# Minibinder edits against a nitrogen fixation protein

The target is a nitrogen fixation protein from Cereibacter changlensis, possibly a single domain of it.

Target sequence: MRFAVASQNFRTVTGHAGKTRRFLVFEATTGLPPQEVERFDLPKDQSIHAFRGDGPHPLDSVGVVIAASAGDGFIRRMAARGVVAVATAETDPALAVSGYLAGTLSPEAPHEHDDAEEACGCAQG

Starting binder: NIRRVKRQIRQIRLLQRQLRENFKQNVQYLRRMIRQARRQGTKGARKQEKLLKYQLRAIKKAYRRNRKRYKREYKRLKRLLRRLEKKAAQ

Backbone model:
């Protein structure tokens, strides 16, 4: 399965998923280390925020998009394209990919998740 | 042209397999996260559950649509290949 990890610096999980144009692309299978296979550096008009067309988009090539934050609108638009979007507190791109496959990925830490240690239950991993 | 169309057929078959595999993995993930959110029961977890359920429904709809798209393109390429092979045999 292919994963796009939003990464403005190509090192850590960053960004507002809808506005970011830079992604690390991993190929991963459960039980194996993720492998970076590609990088996206999209033109200004191809961030999801800026993209207005119904036609193909580079993110259509992945099953999952991972970012530090993602608005409901971005999540809904990616789901309509068949792509799961995940916001996470994890900062290591490879660990974020592995965490998704294992079902242990830490959620985003927004204001409404201030009591997130209880809601997050991510320690149940 | 025949070689190029054969490559395109291989590519669409790979896309069909990837679509199926991605769908299975993502449904499994979303169902697991929905169950976890329900067990938490907090205000934040209920919000998360609603968005996860929305994603699950949308992913299923996109899968059906994309499956049909790839099937149509596969059939189109197969018909094109038959025409090209018939012309090459003349």
């Amino acid at each position: 399965m292919r994963f796009a990890v939003a990464s403005q610096n190509f090192r850590t999980v960053t960004g507002h998923a809808g506005k970011t144009r830079r992604f690390l692309v991993f190929e991963a299978t459960t039980g194996l280390p993720p492998q970076e296979v590609e990088r996206f550096d999209l033109p200004k008009d191809q961030s999801i925020h800026a993209f207005r067309g119904d036609g193909p988009h580079p993110l259509d090539s992945v099953g999952v998009v991972i970012a530090a934050s993602a608005g409901d609108g971005f999540i809904r638009r990616m789901a309509a394209r068949g792509v799961v979007a995940v916001a996470t507190a994890e900062t290591d791109p490879a660990l974020a990919v592995s965490g998704y496959l294992a079902g242990t990925l830490s959620p985003e830490a927004p204001h409404e998740h201030d009591d997130a240690e209880e809601a997050c239950g991510c320690a149940q991993g | 042209n025949i070689r190029r169309v054969k490559r395109q057929i291989r590519q669409i078959r790979l896309l069909q397999r990837q679509l199926r595999e991605n769908f299975k993995q993502n449904v499994q993930y979303l169902r697991r996260m929905i169950r976890q959110a329900r067990r938490q029961g907090t205000k934040g977890a209920r919000k998360q559950e609603k968005l996860l359920k929305y994603q699950l429904r949308a992913i299923k709809k996109a899968y059906r649509r994309n499956r049909k798209r790839y099937k149509r393109e596969y059939k189109r390429l197969k018909r094109l290949l038959r025409r090209l092979e018939k012309k090459a045999a003349q």

All structures and binding effects here are computed, not measured.

## 1. Mutant N26L+Q36H

Against the running best, here the starting binder, N26L+Q36H likely loses heavily on binding. In the binder's first helix, N26 hydrogen-bonds to target Y100 and the G63 backbone. Leucine cannot make these bonds and instead rests against target M1, G63 and V84. H36 gives up a marginal contact with target G103, and binder Y29 leaves target V84 and V86. Either edit could be responsible.

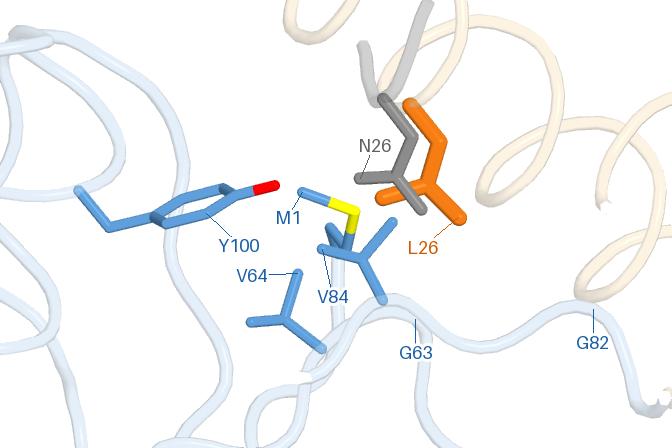
Binder edit N26L near target M1, G63, V84 and Y100, with the old side chain gray, the new one orange and target residues blue. Here and below, any dashes link polar atoms that lie close in one sampled model; the description keeps to bonds found in a majority of the models.

## 2. Mutant N26I+Q55H

N26I+Q55H is expected to weaken binding sharply. I26 meets target M1 and V84 without asparagine's hydrogen bonds. In the second helix, Q55 lies against target I75 and A79 and bonds to the A85 backbone, whereas H55 only grazes I75 and A79. The binder shifts, and losing polar anchors on both helices may be the cost.

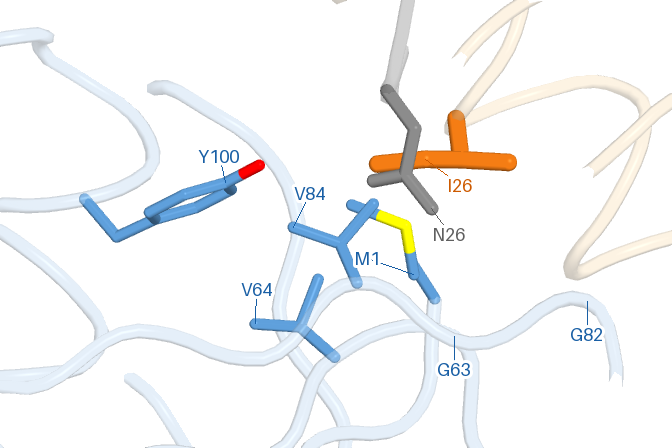
Binder edit N26I near target M1, G63, V84 and Y100.

## 3. Mutant N26W+R65I

The predicted verdict on N26W+R65I is a large loss. W26 spreads over target M1, F3, G63, V64 and Y100, while I65 loses arginine's hydrogen bond to the target A80 backbone. The binder adopts a different pose, perhaps because the bulky ring does not fit the original one.

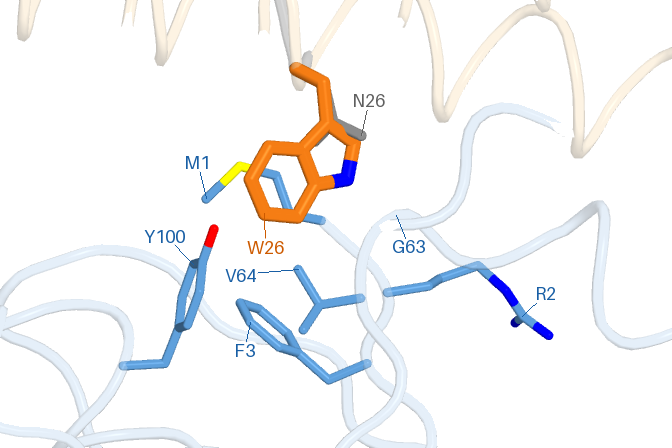
Binder edit N26W near target M1, F3, G63, V64 and Y100, with the old binder laid onto the new pose.

## 4. Mutant L19M+N26L

Following L19M+N26L, the target is predicted to be bound better than by the running best. L19 has no steady target contact, but the longer M19 reaches target D60. L26 again trades hydrogen bonds for contact with target M1, G63 and V84. The pose shifts: binder I12 meets target P56 and binder L15 meets D60 and S61, while binder Y29 and L30 leave V84.

N26L also appears in mutant 1, so its value seems to depend on its partner edit. Here more of the first helix engages the target, which plausibly explains the gain. Both edits are carried forward in the new running best.

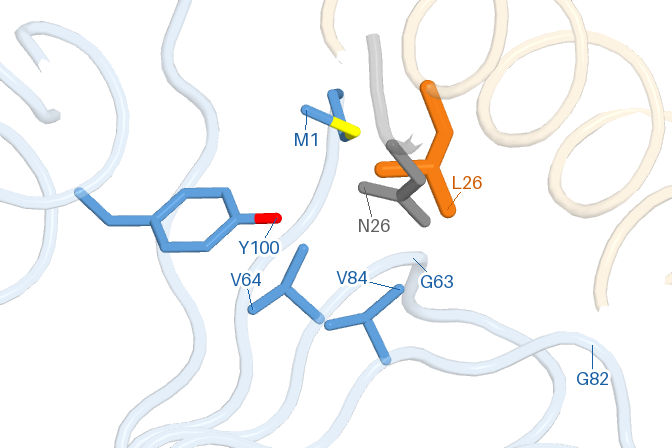
Binder edit N26L near target M1, G63, V84 and Y100.

## 5. Mutant Q11K+Q25Y

Against the running best, Q11K+Q25Y likely loses by a wide margin. Binder position 11 has no steady target contact in either form. Q25 hydrogen-bonds to the backbone of target M1, while Y25 lies against M1 and L101 without that bond. Binder I12, Q18 and M19 also lose contacts, suggesting that the ring disturbs how the helix sits.

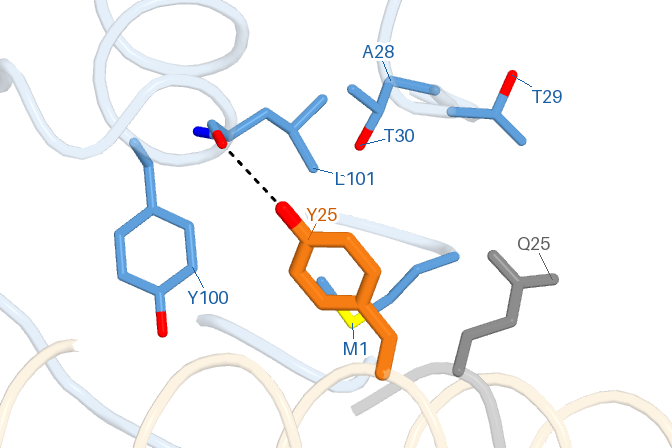
Binder edit Q25Y near target M1 and L101.

## 6. Mutant Y29E+Y70M

Y29E+Y70M is expected to weaken binding. Binder Y29 covers target Y100 and L101 and bonds to the Y100 backbone. E29 retains L101 and bonds to target T30, but loses Y100. In the second helix, M70 keeps tyrosine's contact with target P56 but not its hydrogen bond to D60. Each edit removes a ring that offers both surface and a hydrogen-bond donor, so either may contribute.

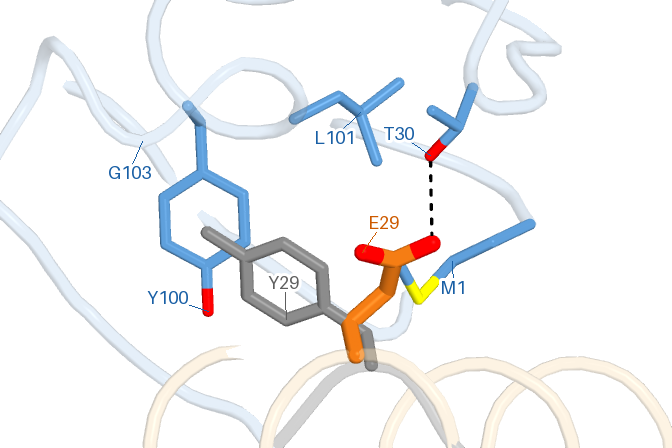
Binder edit Y29E near target T30, Y100 and L101.

## 7. Mutant N22Q+Y70N

The computed verdict on N22Q+Y70N is neutral. Binder N22 bonds to the backbones of target R2 and S61, whereas the longer Q22 merely rests against M1 and G63. N70 has no steady target contact. The pose shifts, releasing contacts at binder I12 and L15 but returning binder Y29 and L30 to target V84, which may compensate. The running best is unchanged.

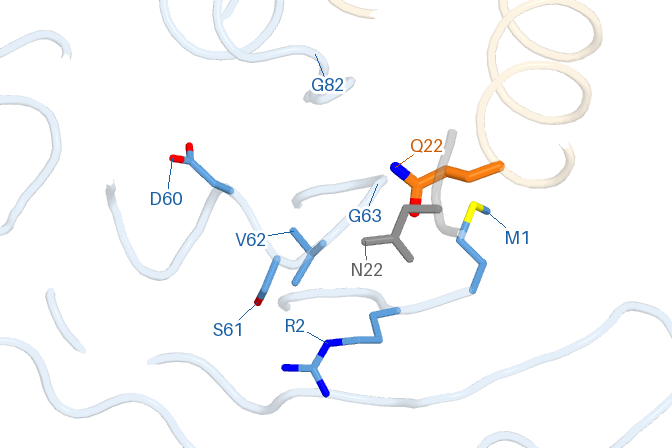
Binder edit N22Q near target M1, R2, S61 and G63.

## 8. Mutant Q25M+Y29E

Following Q25M+Y29E, the target is predicted to be bound less well than by the running best. M25 touches target M1 and T29 but cannot bond to the M1 backbone. E29 again gives up target Y100, and the pose shifts. Both mutants carrying Y29E fare worse, hinting that this hydrophobic patch prefers a ring to a carboxylate, though neither isolates the edit.

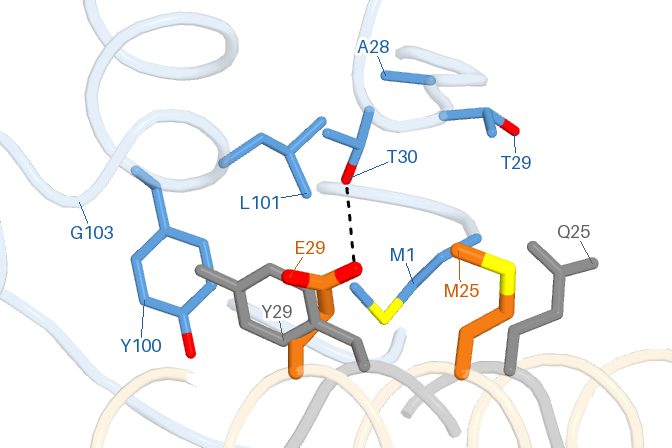
Binder edits Q25M+Y29E near target M1, T29, T30, Y100 and L101.

## 9. Mutant L26F+N66D

Against the running best, L26F+N66D likely loses badly. F26 keeps target M1 and V84 but exchanges G63 for V64. Binder N66 donates a hydrogen bond to the target R81 backbone, which aspartate cannot do, and D66 only brushes R81 despite their opposite charges. Binder I59 also loses target V83. Crowding at position 26 and the missing donor are both plausible causes.

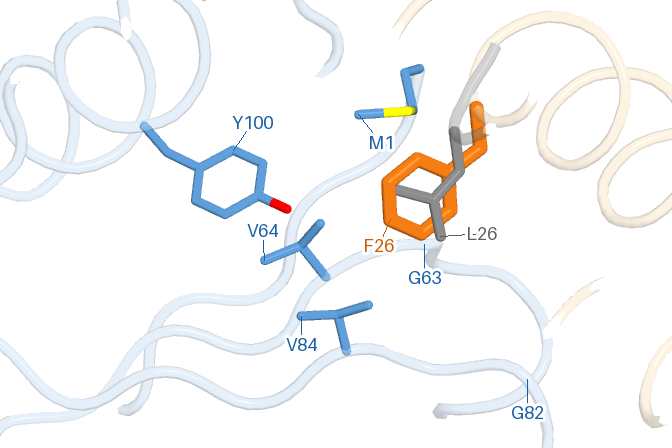
Binder edit L26F near target M1, G63, V64 and V84.

## 10. Mutant Q55R+I59V

Q55R+I59V is expected to weaken binding. Binder Q55 leans on target V84, but R55 finds no steady partner. I59 covers target G82, V83 and V84, while valine, one carbon smaller, scarcely reaches V84. The second helix appears to lose its hold on this nonpolar stretch.

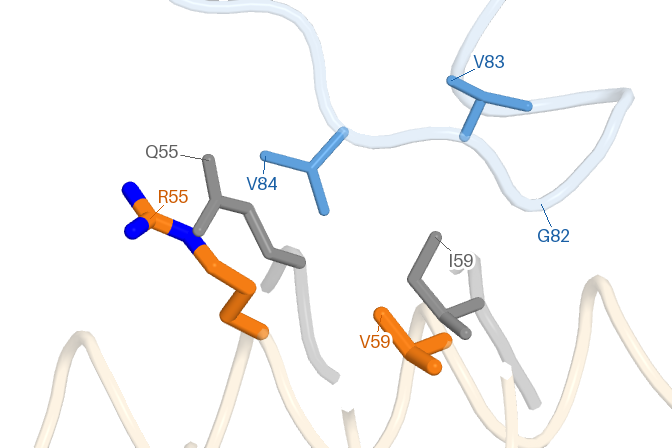
Binder edits Q55R+I59V near target G82, V83 and V84.

## 11. Mutant I59T+N66F

The modelled verdict on I59T+N66F is a large loss. Smaller and more polar than isoleucine, T59 makes no steady target contact. F66 lies against target A80 and R81 but lacks the bond to the R81 backbone. Together with mutants 9 and 10, this suggests that position 59 needs hydrophobic reach and position 66 a donor.

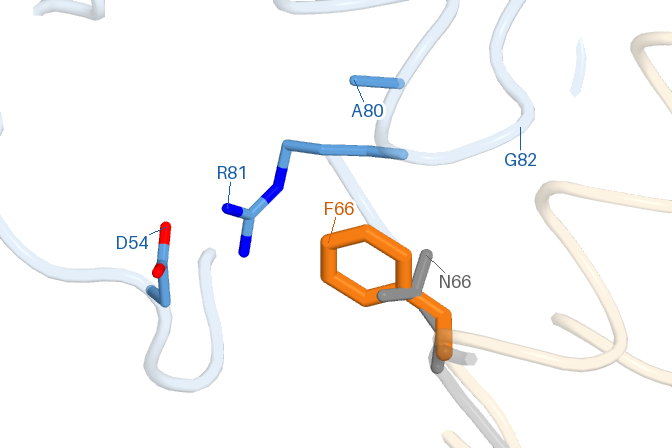
Binder edit N66F near target A80 and R81.

## 12. Mutant Q18I+Q28R

Following Q18I+Q28R, the target is predicted to be bound more weakly than by the running best. I18 touches target R2 and S61 just as Q18 does, and binder position 28 has no steady target contact before or after. A few contacts change elsewhere, including the loss of binder I12 from target P56, but the edited sites do not explain the result.

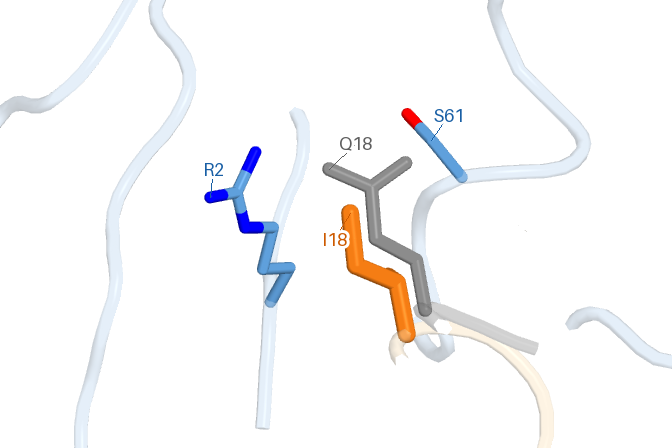
Binder edit Q18I near target R2 and S61.

## 13. Mutant L15F+Y70G

Against the running best, L15F+Y70G likely loses on binding. Binder L15 touches target D60 and S61, and Y70 engages P56 and D60. Neither replacement holds a steady contact. The pose shifts and binder I12 and Q18 also detach, probably because both helices lose their footing around D60 at once.

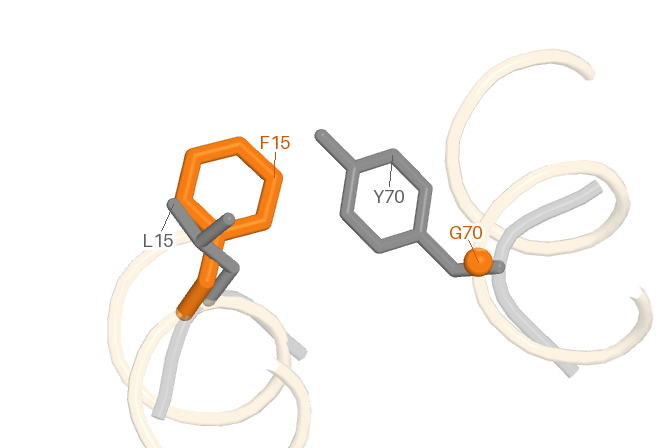
Binder edits L15F+Y70G with the old binder laid onto the new pose and no target residue close enough to draw.

## 14. Mutant Q55Y+A58Y

Q55Y+A58Y is expected to weaken binding. Y55 leaves target V84 for P107 and P110, and Y58 presses on target A79, which alanine only skims. Meanwhile binder I59 loses target V83 and V84. The rings may prop the helix away from that strand, outweighing the surface they add.

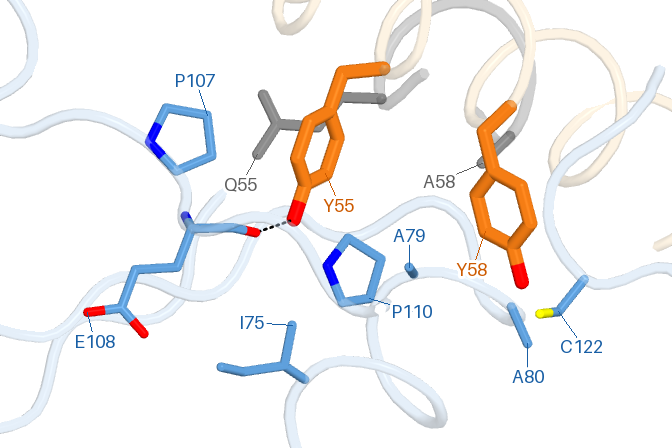
Binder edits Q55Y+A58Y near target A79, P107 and P110.

## 15. Mutant L15M+A62G

The predicted verdict on L15M+A62G is a gain. Flexible, unbranched M15 keeps target D60 and S61 and adds P58. Binder A62 rests on target A80, whereas G62 only skims A79 through G82. Elsewhere, binder I59 gains target A79, N66 bonds to target D60 and R69 reaches target G55, though R32 loses its bond to target T30.

Removing the methyl group may let the second helix settle closer, but the edits' shares cannot be separated. Both are carried forward in the new running best.

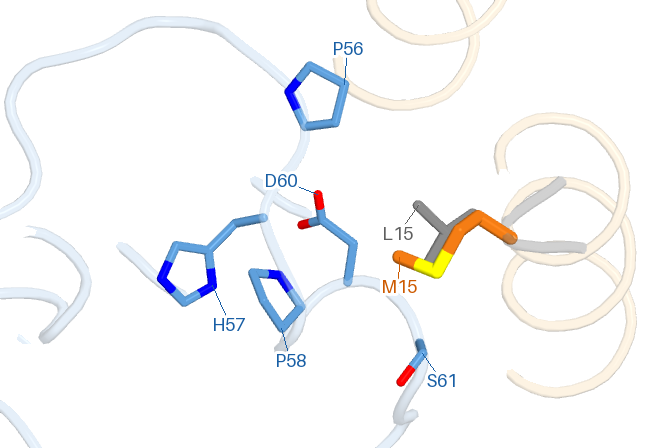
Binder edit L15M near target P58, D60 and S61.

## 16. Mutant M15I+Q18L

Following M15I+Q18L, the target is predicted to be bound about as well as by the running best. I15 keeps target D60 and S61 but loses P58, and L18 preserves glutamine's contacts with target R2 and S61. The tie suggests that the P58 contact is dispensable. Neither edit is carried forward.

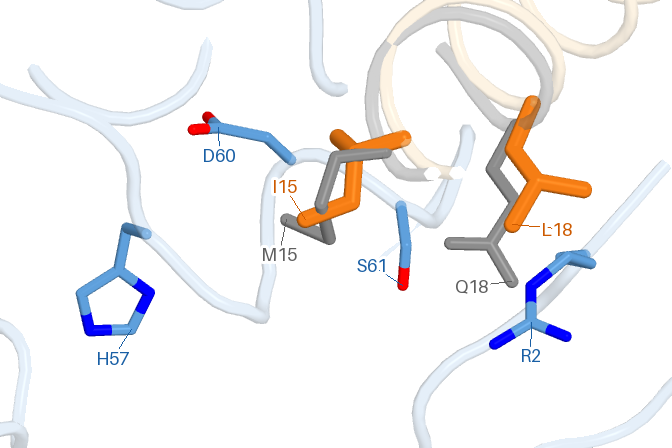
Binder edits M15I+Q18L near target R2, D60 and S61, with the old binder laid onto the new pose.

## Overall best design

Mutant 15 is the overall best, carrying L15M+L19M+N26L+A62G relative to the start. It is predicted to bind far better than the starting binder, and its modelled interface is confident.

Final binder: NIRRVKRQIRQIRLMQRQMRENFKQLVQYLRRMIRQARRQGTKGARKQEKLLKYQLRAIKKGYRRNRKRYKREYKRLKRLLRRLEKKAAQ

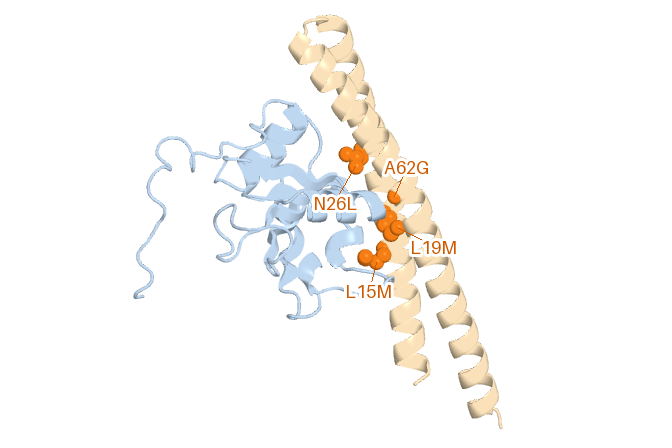
The final complex, with the target pale blue, the binder pale orange and side chains that differ from the start as orange spheres.

## What this target wants from a binder

Because every mutant pairs edits, preferences at single positions are inferences. On the first helix, the predictions favor aliphatic side chains at binder positions 12, 15 and 19 along target P56 to S61, with methionine or isoleucine serving at 15. Alongside M19, they favor leucine at 26 against target M1, G63 and V84. Binder Q25 and Y29 suit the exposed backbone of target M1 and Y100, combining hydrogen bonds with surface contact.

On the second helix, they favor Q55 and a full-sized hydrophobe, I59, against the target stretch ending at V84. They also favor a small residue at 62 and a donor such as N66 for the target R81 backbone. Binder R69 forms a salt bridge with target D54. Binder N22 and Y70 add hydrogen bonds, although a shifted pose does about as well without them.

The predictions argue against aromatic rings at binder positions 15, 25, 26, 55 and 58, acidic residues at 29 and 66, and smaller side chains at 59. A larger side chain that adds local contacts often comes with lost contacts elsewhere on the helices.